Substitutions in an antibody Fv modelled against ribonuclease VapC

Target, ribonuclease VapC from Actinomycetes: MEHRADARGHARGPAVIYLDTSAAYKLLSREPEVSEVEALFAEGTELLSSRLLEVELQATVLRRGGALEDVAAILRRVELDAVDDEIIDHALSLQAGLRAMDALHLSTALLYGTDVSAIATYDRELALAAERHGLAIHR

Starting Fv: VH: QVQLVQSGAEVKKPGASVKVSCKAFGYISTLYRMHWVRQAPGQGLEWVGWINRFRNTTNYAQKFQGRVTMTRDTSISTAYMELSRLRSDDTAVYYCARMARNGNDEDIWGQGTMVTVSS VL: DIQMTQSPSSVSASVGDRVTIACRASESIYWYLNWYQQRPGKAPQLLIYAADDLHSGVPSRFSGSGSGTDFTLTINSLQPEDFATYYCQQYYSESVTFGGGTKLEIK

Modelled complex:
Amino acid sequence: MEHRADARGHARGPAVIYLDTSAAYKLLSREPEVSEVEALFAEGTELLSSRLLEVELQATVLRRGGALEDVAAILRRVELDAVDDEIIDHALSLQAGLRAMDALHLSTALLYGTDVSAIATYDRELALAAERHGLAIHR
Amino acid sequence: QVQLVQSGAEVKKPGASVKVSCKAFGYISTLYRMHWVRQAPGQGLEWVGWINRFRNTTNYAQKFQGRVTMTRDTSISTAYMELSRLRSDDTAVYYCARMARNGNDEDIWGQGTMVTVSS
Amino acid sequence: DIQMTQSPSSVSASVGDRVTIACRASESIYWYLNWYQQRPGKAPQLLIYAADDLHSGVPSRFSGSGSGTDFTLTINSLQPEDFATYYCQQYYSESVTFGGGTKLEIK
């Protein structure tokens, strides 16, 4: 049985993986790590991110070329959480030493507690900060 | 399979408050917003708001701002909607729902709770 | 809030007919549009998500199309169980809105 009960004794569903922009962009850029990201999308894993992902992917495609339809295809598979005051205040309290966008991604992922089992990212500084805060890195 | 079960019908006087519950069965924690949608007799669907089931965040339709409060108790997998200062035009069936946002989401609605507000 | 306008408000049709229902958003919602079916006395049921993707178990006679501001639900070869009220619903905004509904009645 792949599923395990959570600390409250409830049956657990599939793992939730937080996806940052660096990981999602692999699908657009076809960089070497693309097969790892494709596996997440092909397996139907529950994926979480911030609405920052929406803005960052669109901005990147508009600057570098590409199809907005490809961004849409990625976003269809990902639950996007709002960047609200709770996320912002939490990001500020973490004092993680990250760039603003990465701090907001980390803040979002951490606020879901044990319901987010890992973060998928190819940003080294974000990965190190996530590990320091007890969030596993998905590979 | 996931099922949402709501509390029973309520009859209230104008000026009172009502609190409707929505208990989730048959699943573990996932990335869900619990939506509340109402429908007056013979009328269309009207979104009231949502609550994030795992964060202290809510978003209410402007029409209900200041009169609605959505809360949750994760230990019993239950969401609540409280509507205050009731008026006769608040008479409606109130639904809780997990509404799909992407292709892997399930779309699940409670059975509805009739709230009648009469003088 | 994003306004959703549905037309027509009602349609009379016969079993076997093709019916088209329109939904218009007051600003671009890209593809963030659902279609719901509601039978009398029942909760709404999802038919179409993301403008054109059929929800699991929905018959192929239902289809959705459109993007941006103009969307269409099409029902090919109506069946007796299809006589119901249909709602579009945008979820691009954090504040969800529904169209006013289209009641599909048997002629």

The site spans the target's strand residues V16, E46, L48, E79 and D81, the adjoining loops, and helices bearing R76, E86 and Y112. In the starting Fv, VH L31 lies against the strands, VH R55 pairs with D81, D84 and E86, and VL W31 and VL D53 meet R76.

Binder residues are prefixed VH or VL, and target residues have no prefix. Numbering is sequential along each chain. Structures and binding changes alike are computed, not measured in the laboratory. Each variant is made from, and compared with, the incumbent, the best design so far.

(1) With VH L31→A, VH T57→I and VL D53→G, the binder's predicted hold on the target is weaker. The substitutions remove the leucine resting on V16, L48 and E79 and the aspartate paired with R76, whereas VH T57 only grazes D84. Either loss could matter, but the variant cannot be placed reliably, so its contacts are unknown.

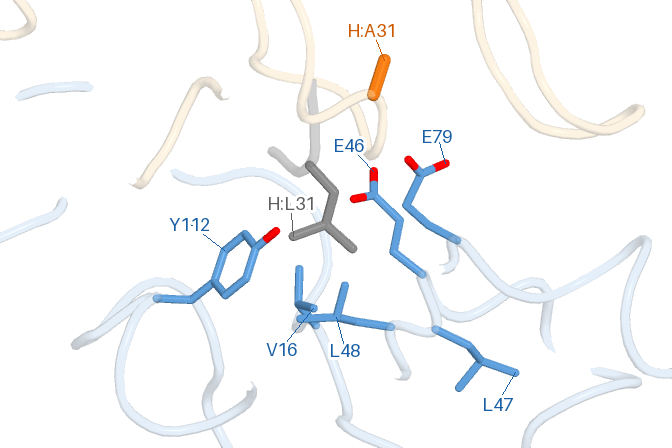
VH L31→A overlaid on the incumbent's pose, with the old side chain gray, the new one orange and target residues, including V16, L48 and E79, blue. Each close-up shows one of several predicted models, with close polar atoms joined by dashes; some don't hold up in repeat predictions, and the text doesn't count them.

(2) VH R55→N looks, in prediction, like a step backward. The arginine forms salt bridges with D81, D84 and E86 and lies against I87 and L111. The variant's binding geometry is uncertain, but a short, neutral amide presumably cannot span this acidic cluster or offset its charge.

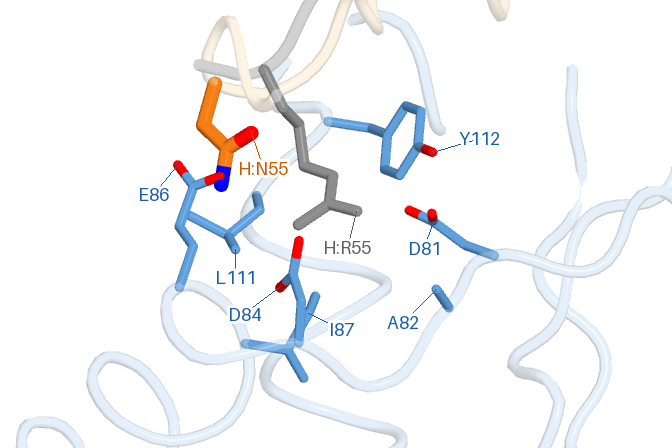
VH R55→N overlaid on the incumbent's pose, beside target D81, D84 and E86.

(3) One would expect the variant with VH R53→I, VH F54→V and VH N102→R to bind far more tightly, and it becomes the incumbent. In CDR-H3, VH R102 keeps the asparagine's contact with R77, adds V78 and reaches the E46 carboxylate. In CDR-H2, packing at VH position 54 shifts from D115 to Y112, while VH position 53 has no lasting contact before or after. The gain cannot be assigned to one substitution.

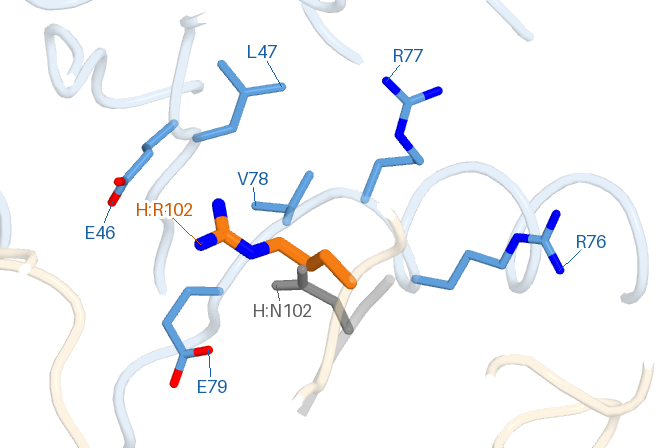
VH N102→R with target E46, R77 and V78.

(4) VL Y32→R seems to help modelled binding and is carried forward. The CDR-L1 tyrosine only brushes L75, whereas the arginine forms a salt bridge with E54, and neighbouring VL W31 gains contact with L75. These gains apparently outweigh the arginine's proximity to the like-charged R51 and the loss of the pairing between VL E94 and R51.

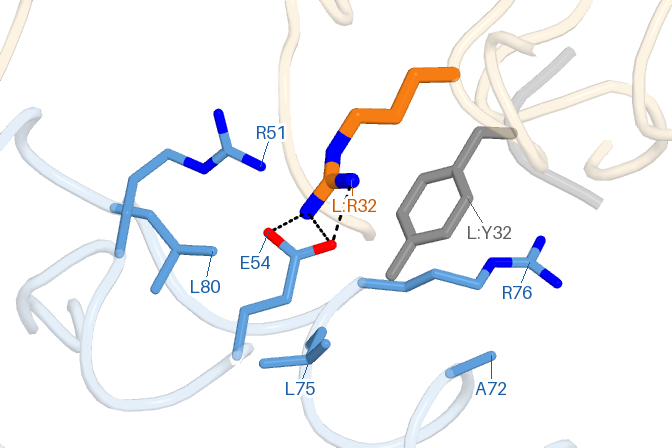
VL Y32→R with target R51, E54 and L75.

(5) For VH T30→K, VH A100→P and VH G103→D, the computed effect on binding is strongly favorable, and all three are retained. VH D103 preserves the glycine's backbone hydrogen bond to R76 and adds packing and a salt bridge there, while VL A50 and VL D52 lose their R76 contacts. VH K30 gives up the threonine's hydrogen bond to D115 but rests on both D115 and V16, and VH R102 gains a bridge to E79. VH P100 has no persistent contact, though proline may stiffen the loop. Individual contributions are unresolved.

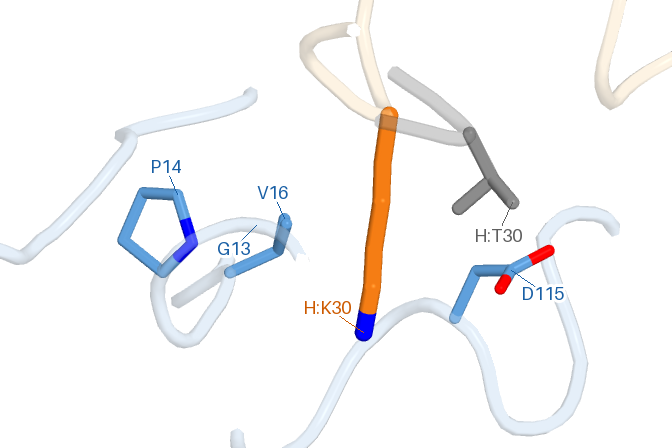
VH T30→K with target V16 and D115.

(6) The variant with VH N52→F, VH V54→L and VL Y92→R is predicted to bind worse. Phenylalanine cannot supply the asparagine's hydrogen bond to Y112 and only skims the surface. VH L54 keeps the valine's partners, Y112 and D115, and VL position 92 remains marginal. The missing hydrogen bond is a plausible cause, although VH Y27, VH L31 and VH R55 also each lose a packing partner.

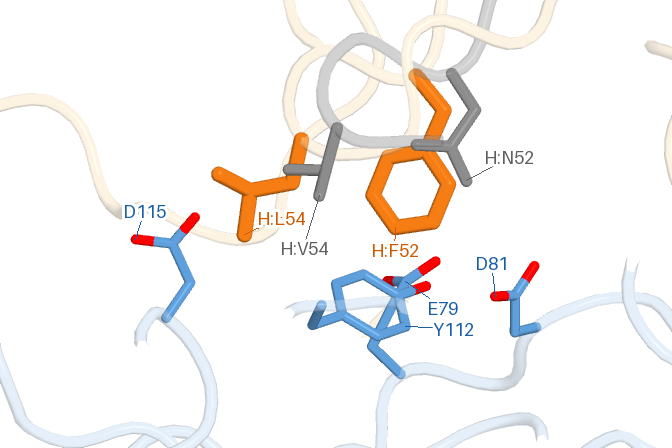
VH V54→L and VH N52→F with target E79, D81, Y112 and D115.

(7) In the VL Y92→F variant, the modelled hold is essentially unchanged, and the incumbent stands. The CDR-L3 tyrosine lightly touches R51 and E54, and the phenylalanine makes a backbone hydrogen bond to R51. The hydroxyl appears dispensable.

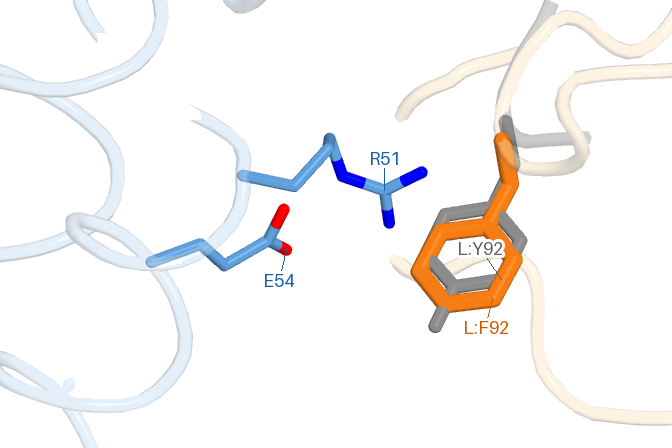
VL Y92→F with target R51 and E54.

(8) The combination of VH L31→W, VH R33→H and VL W31→Q looks like a setback for predicted binding. The leucine fits among V16, E46, L48, E79 and Y112, but its replacement, perhaps too bulky, merely grazes E46. VL Q31 loses the indole's packing against A72, L75 and R76, while VH position 33 is peripheral in both forms. Two packing patches are disrupted together, and either could be responsible.

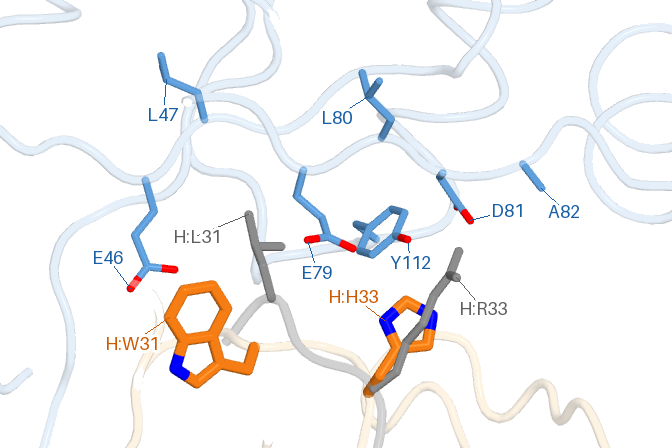
VH L31→W and VH R33→H with target E46, E79 and Y112.

(9) One would expect VH S29→K to bind about as tightly as the incumbent, which is kept. The serine's hydrogen bond to E46 gives way to lysine packing, without a salt bridge. A new backbone hydrogen bond from VH L31 to E46 may compensate.

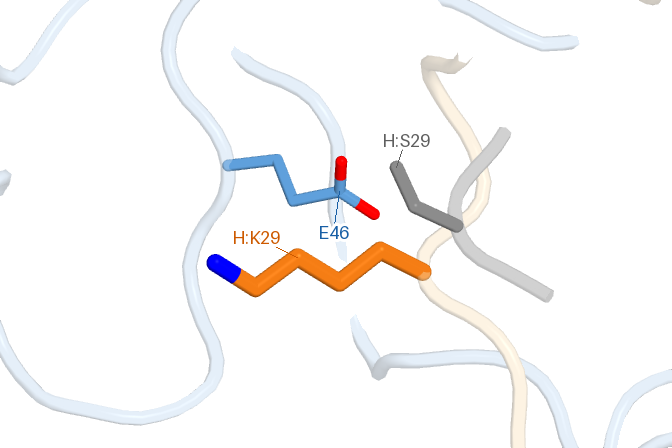
VH S29→K with target E46.

(10) Together, VH K30→E, VH V54→A and VL Y30→S seem neutral for computed binding and are not adopted. VH E30 trades packing on V16 and D115 for a like charge near D115, VH A54 keeps only Y112, and VL S30 drops a faint contact with Q58. The contacts do not explain why these losses are tolerated.

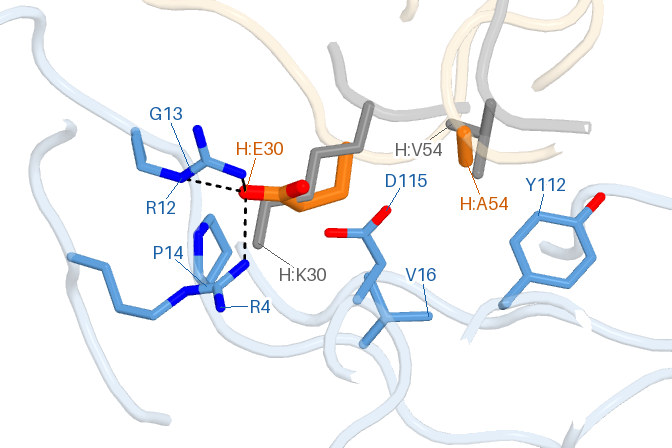
VH K30→E and VH V54→A with target V16, Y112 and D115.

(11) For VH R102→H, the predicted effect is neutral, leaving the incumbent in place. Histidine forfeits the salt bridges to E46 and E79 and the contact with R77, but stays against V78 and E79 and hydrogen bonds to the latter. Packing with a polar contact apparently suffices here.

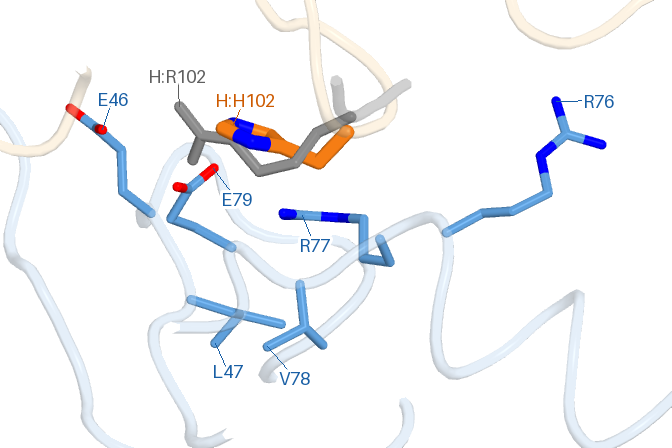
VH R102→H with target E46, V78 and E79.

(12) The variant with VH M99→L, VH D103→E and VL H55→Q is modelled as binding worse. Only VH position 103 contacts the target consistently. Glutamate keeps the backbone hydrogen bond and packing at R76 and reaches R77, but loses the salt bridge to R76, which pairs with VL D52 instead. The extra methylene may misplace the carboxylate, although the other substitutions could act indirectly.

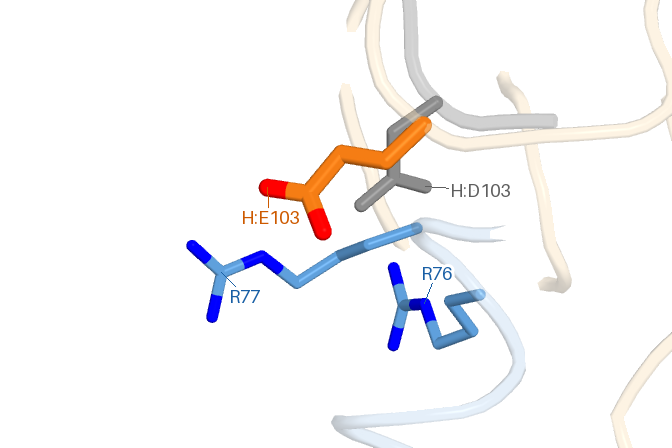
VH D103→E with target R76 and R77.

(13) With VH V54→F, VH R102→K and VL R32→Y, the predicted hold is far weaker. VH F54 retains Y112 and D115, and VH K102 keeps the arginine's packing but neither salt bridge. VL Y32 loses E54, and VL W31 leaves L75. Since this reverses variant 4, and variant 11 tolerates losing the VH R102 bridges, the VL substitution probably contributes. The hydrogen bond from VH N52 to Y112 also disappears.

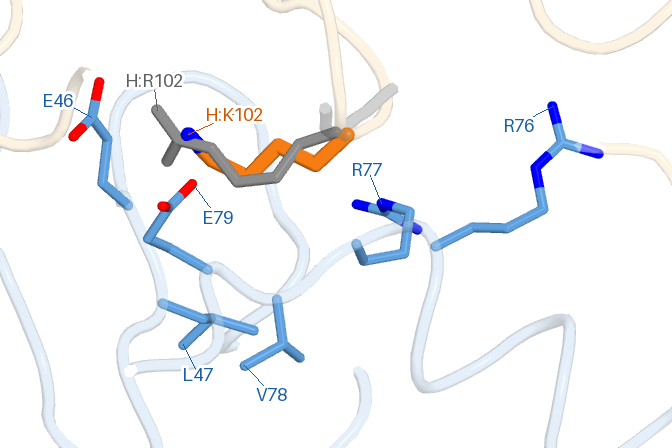
VH R102→K with target E46, R77, V78 and E79.

(14) The set VH R55→K, VH D103→E and VL W31→Y looks like a step backward in predicted binding. Lysine, lacking the broad guanidinium group, bridges only to D81 and leaves I87 and L111. VH E103 again forms no salt bridge with R76, and the smaller ring of VL Y31 covers A72 and R76 but misses L75. Any of these losses could contribute.

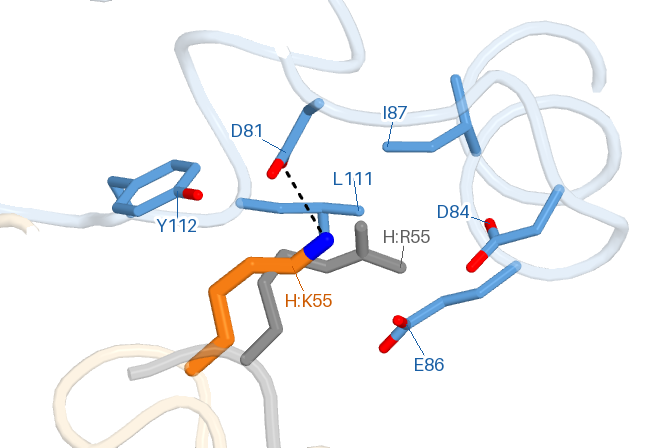
VH R55→K with target D81, D84, E86 and Y112.

(15) One would expect the variant with VH N52→Y, VL Y30→T and VL W31→Q to bind more weakly. VH Y52 maintains a hydrogen bond to Y112 and adds packing on E79 and Y112, while VL T30 loses only a glancing contact with Q58. VL Q31 again leaves A72, L75 and R76. That is a likely cause, though VH K30, VH R55 and VH R101 also lose contacts.

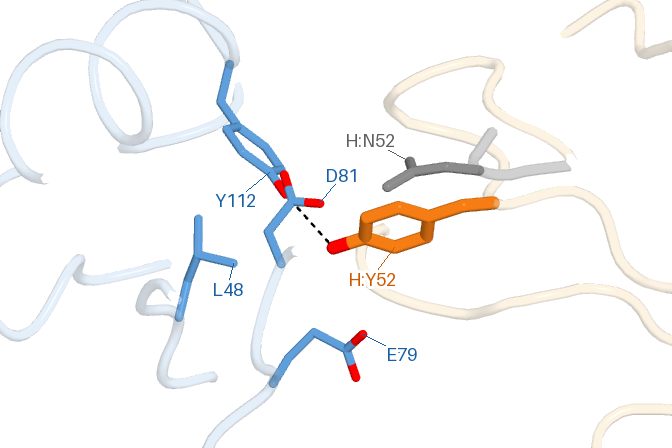
VH N52→Y with target E79 and Y112.

The best design overall is variant 5, predicted to bind far better than the starting Fv, with a confidently modelled interface. It carries VH T30→K, VH R53→I, VH F54→V, VH A100→P, VH N102→R, VH G103→D and VL Y32→R.

Final Fv: VH: QVQLVQSGAEVKKPGASVKVSCKAFGYISKLYRMHWVRQAPGQGLEWVGWINIVRNTTNYAQKFQGRVTMTRDTSISTAYMELSRLRSDDTAVYYCARMPRRDNDEDIWGQGTMVTVSS VL: DIQMTQSPSSVSASVGDRVTIACRASESIYWRLNWYQQRPGKAPQLLIYAADDLHSGVPSRFSGSGSGTDFTLTINSLQPEDFATYYCQQYYSESVTFGGGTKLEIK

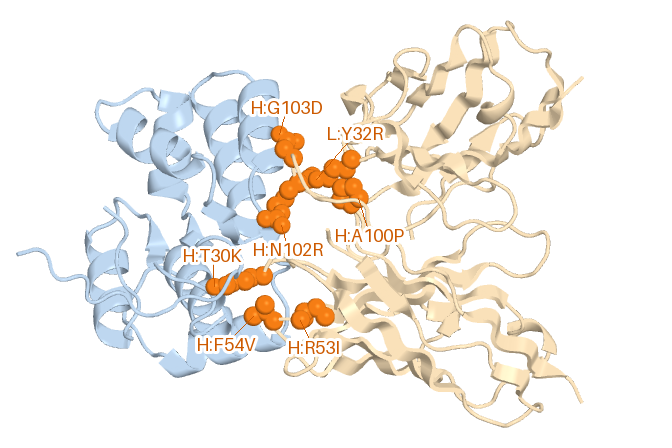
The final complex, with the target pale blue, the binder pale orange and side chains that differ from the start as orange spheres.

Against this target, the predictions favor charged side chains of suitable reach, flanked by hydrophobic packing. Single substitutions support arginine at VH 55, facing D81, D84 and E86, and at VL 32, facing E54. Combined substitutions suggest aspartate at VH 103 for R76, leucine at VH 31 over V16 and L48, tryptophan at VL 31 across A72, L75 and R76, and a hydrogen bond from VH 52 to Y112. VH R101 also pairs with E79 but is never varied.

VH 102 accepts arginine or histidine, and VH 29, VH 30, VH 54, VL 30 and VL 92 show some latitude. The predictions disfavor asparagine at VH 55 and tyrosine at VL 32. Less certainly, they disfavor lysine at VH 55, glutamate at VH 103, a much smaller or larger residue at VH 31, and loss of the VL W31 indole.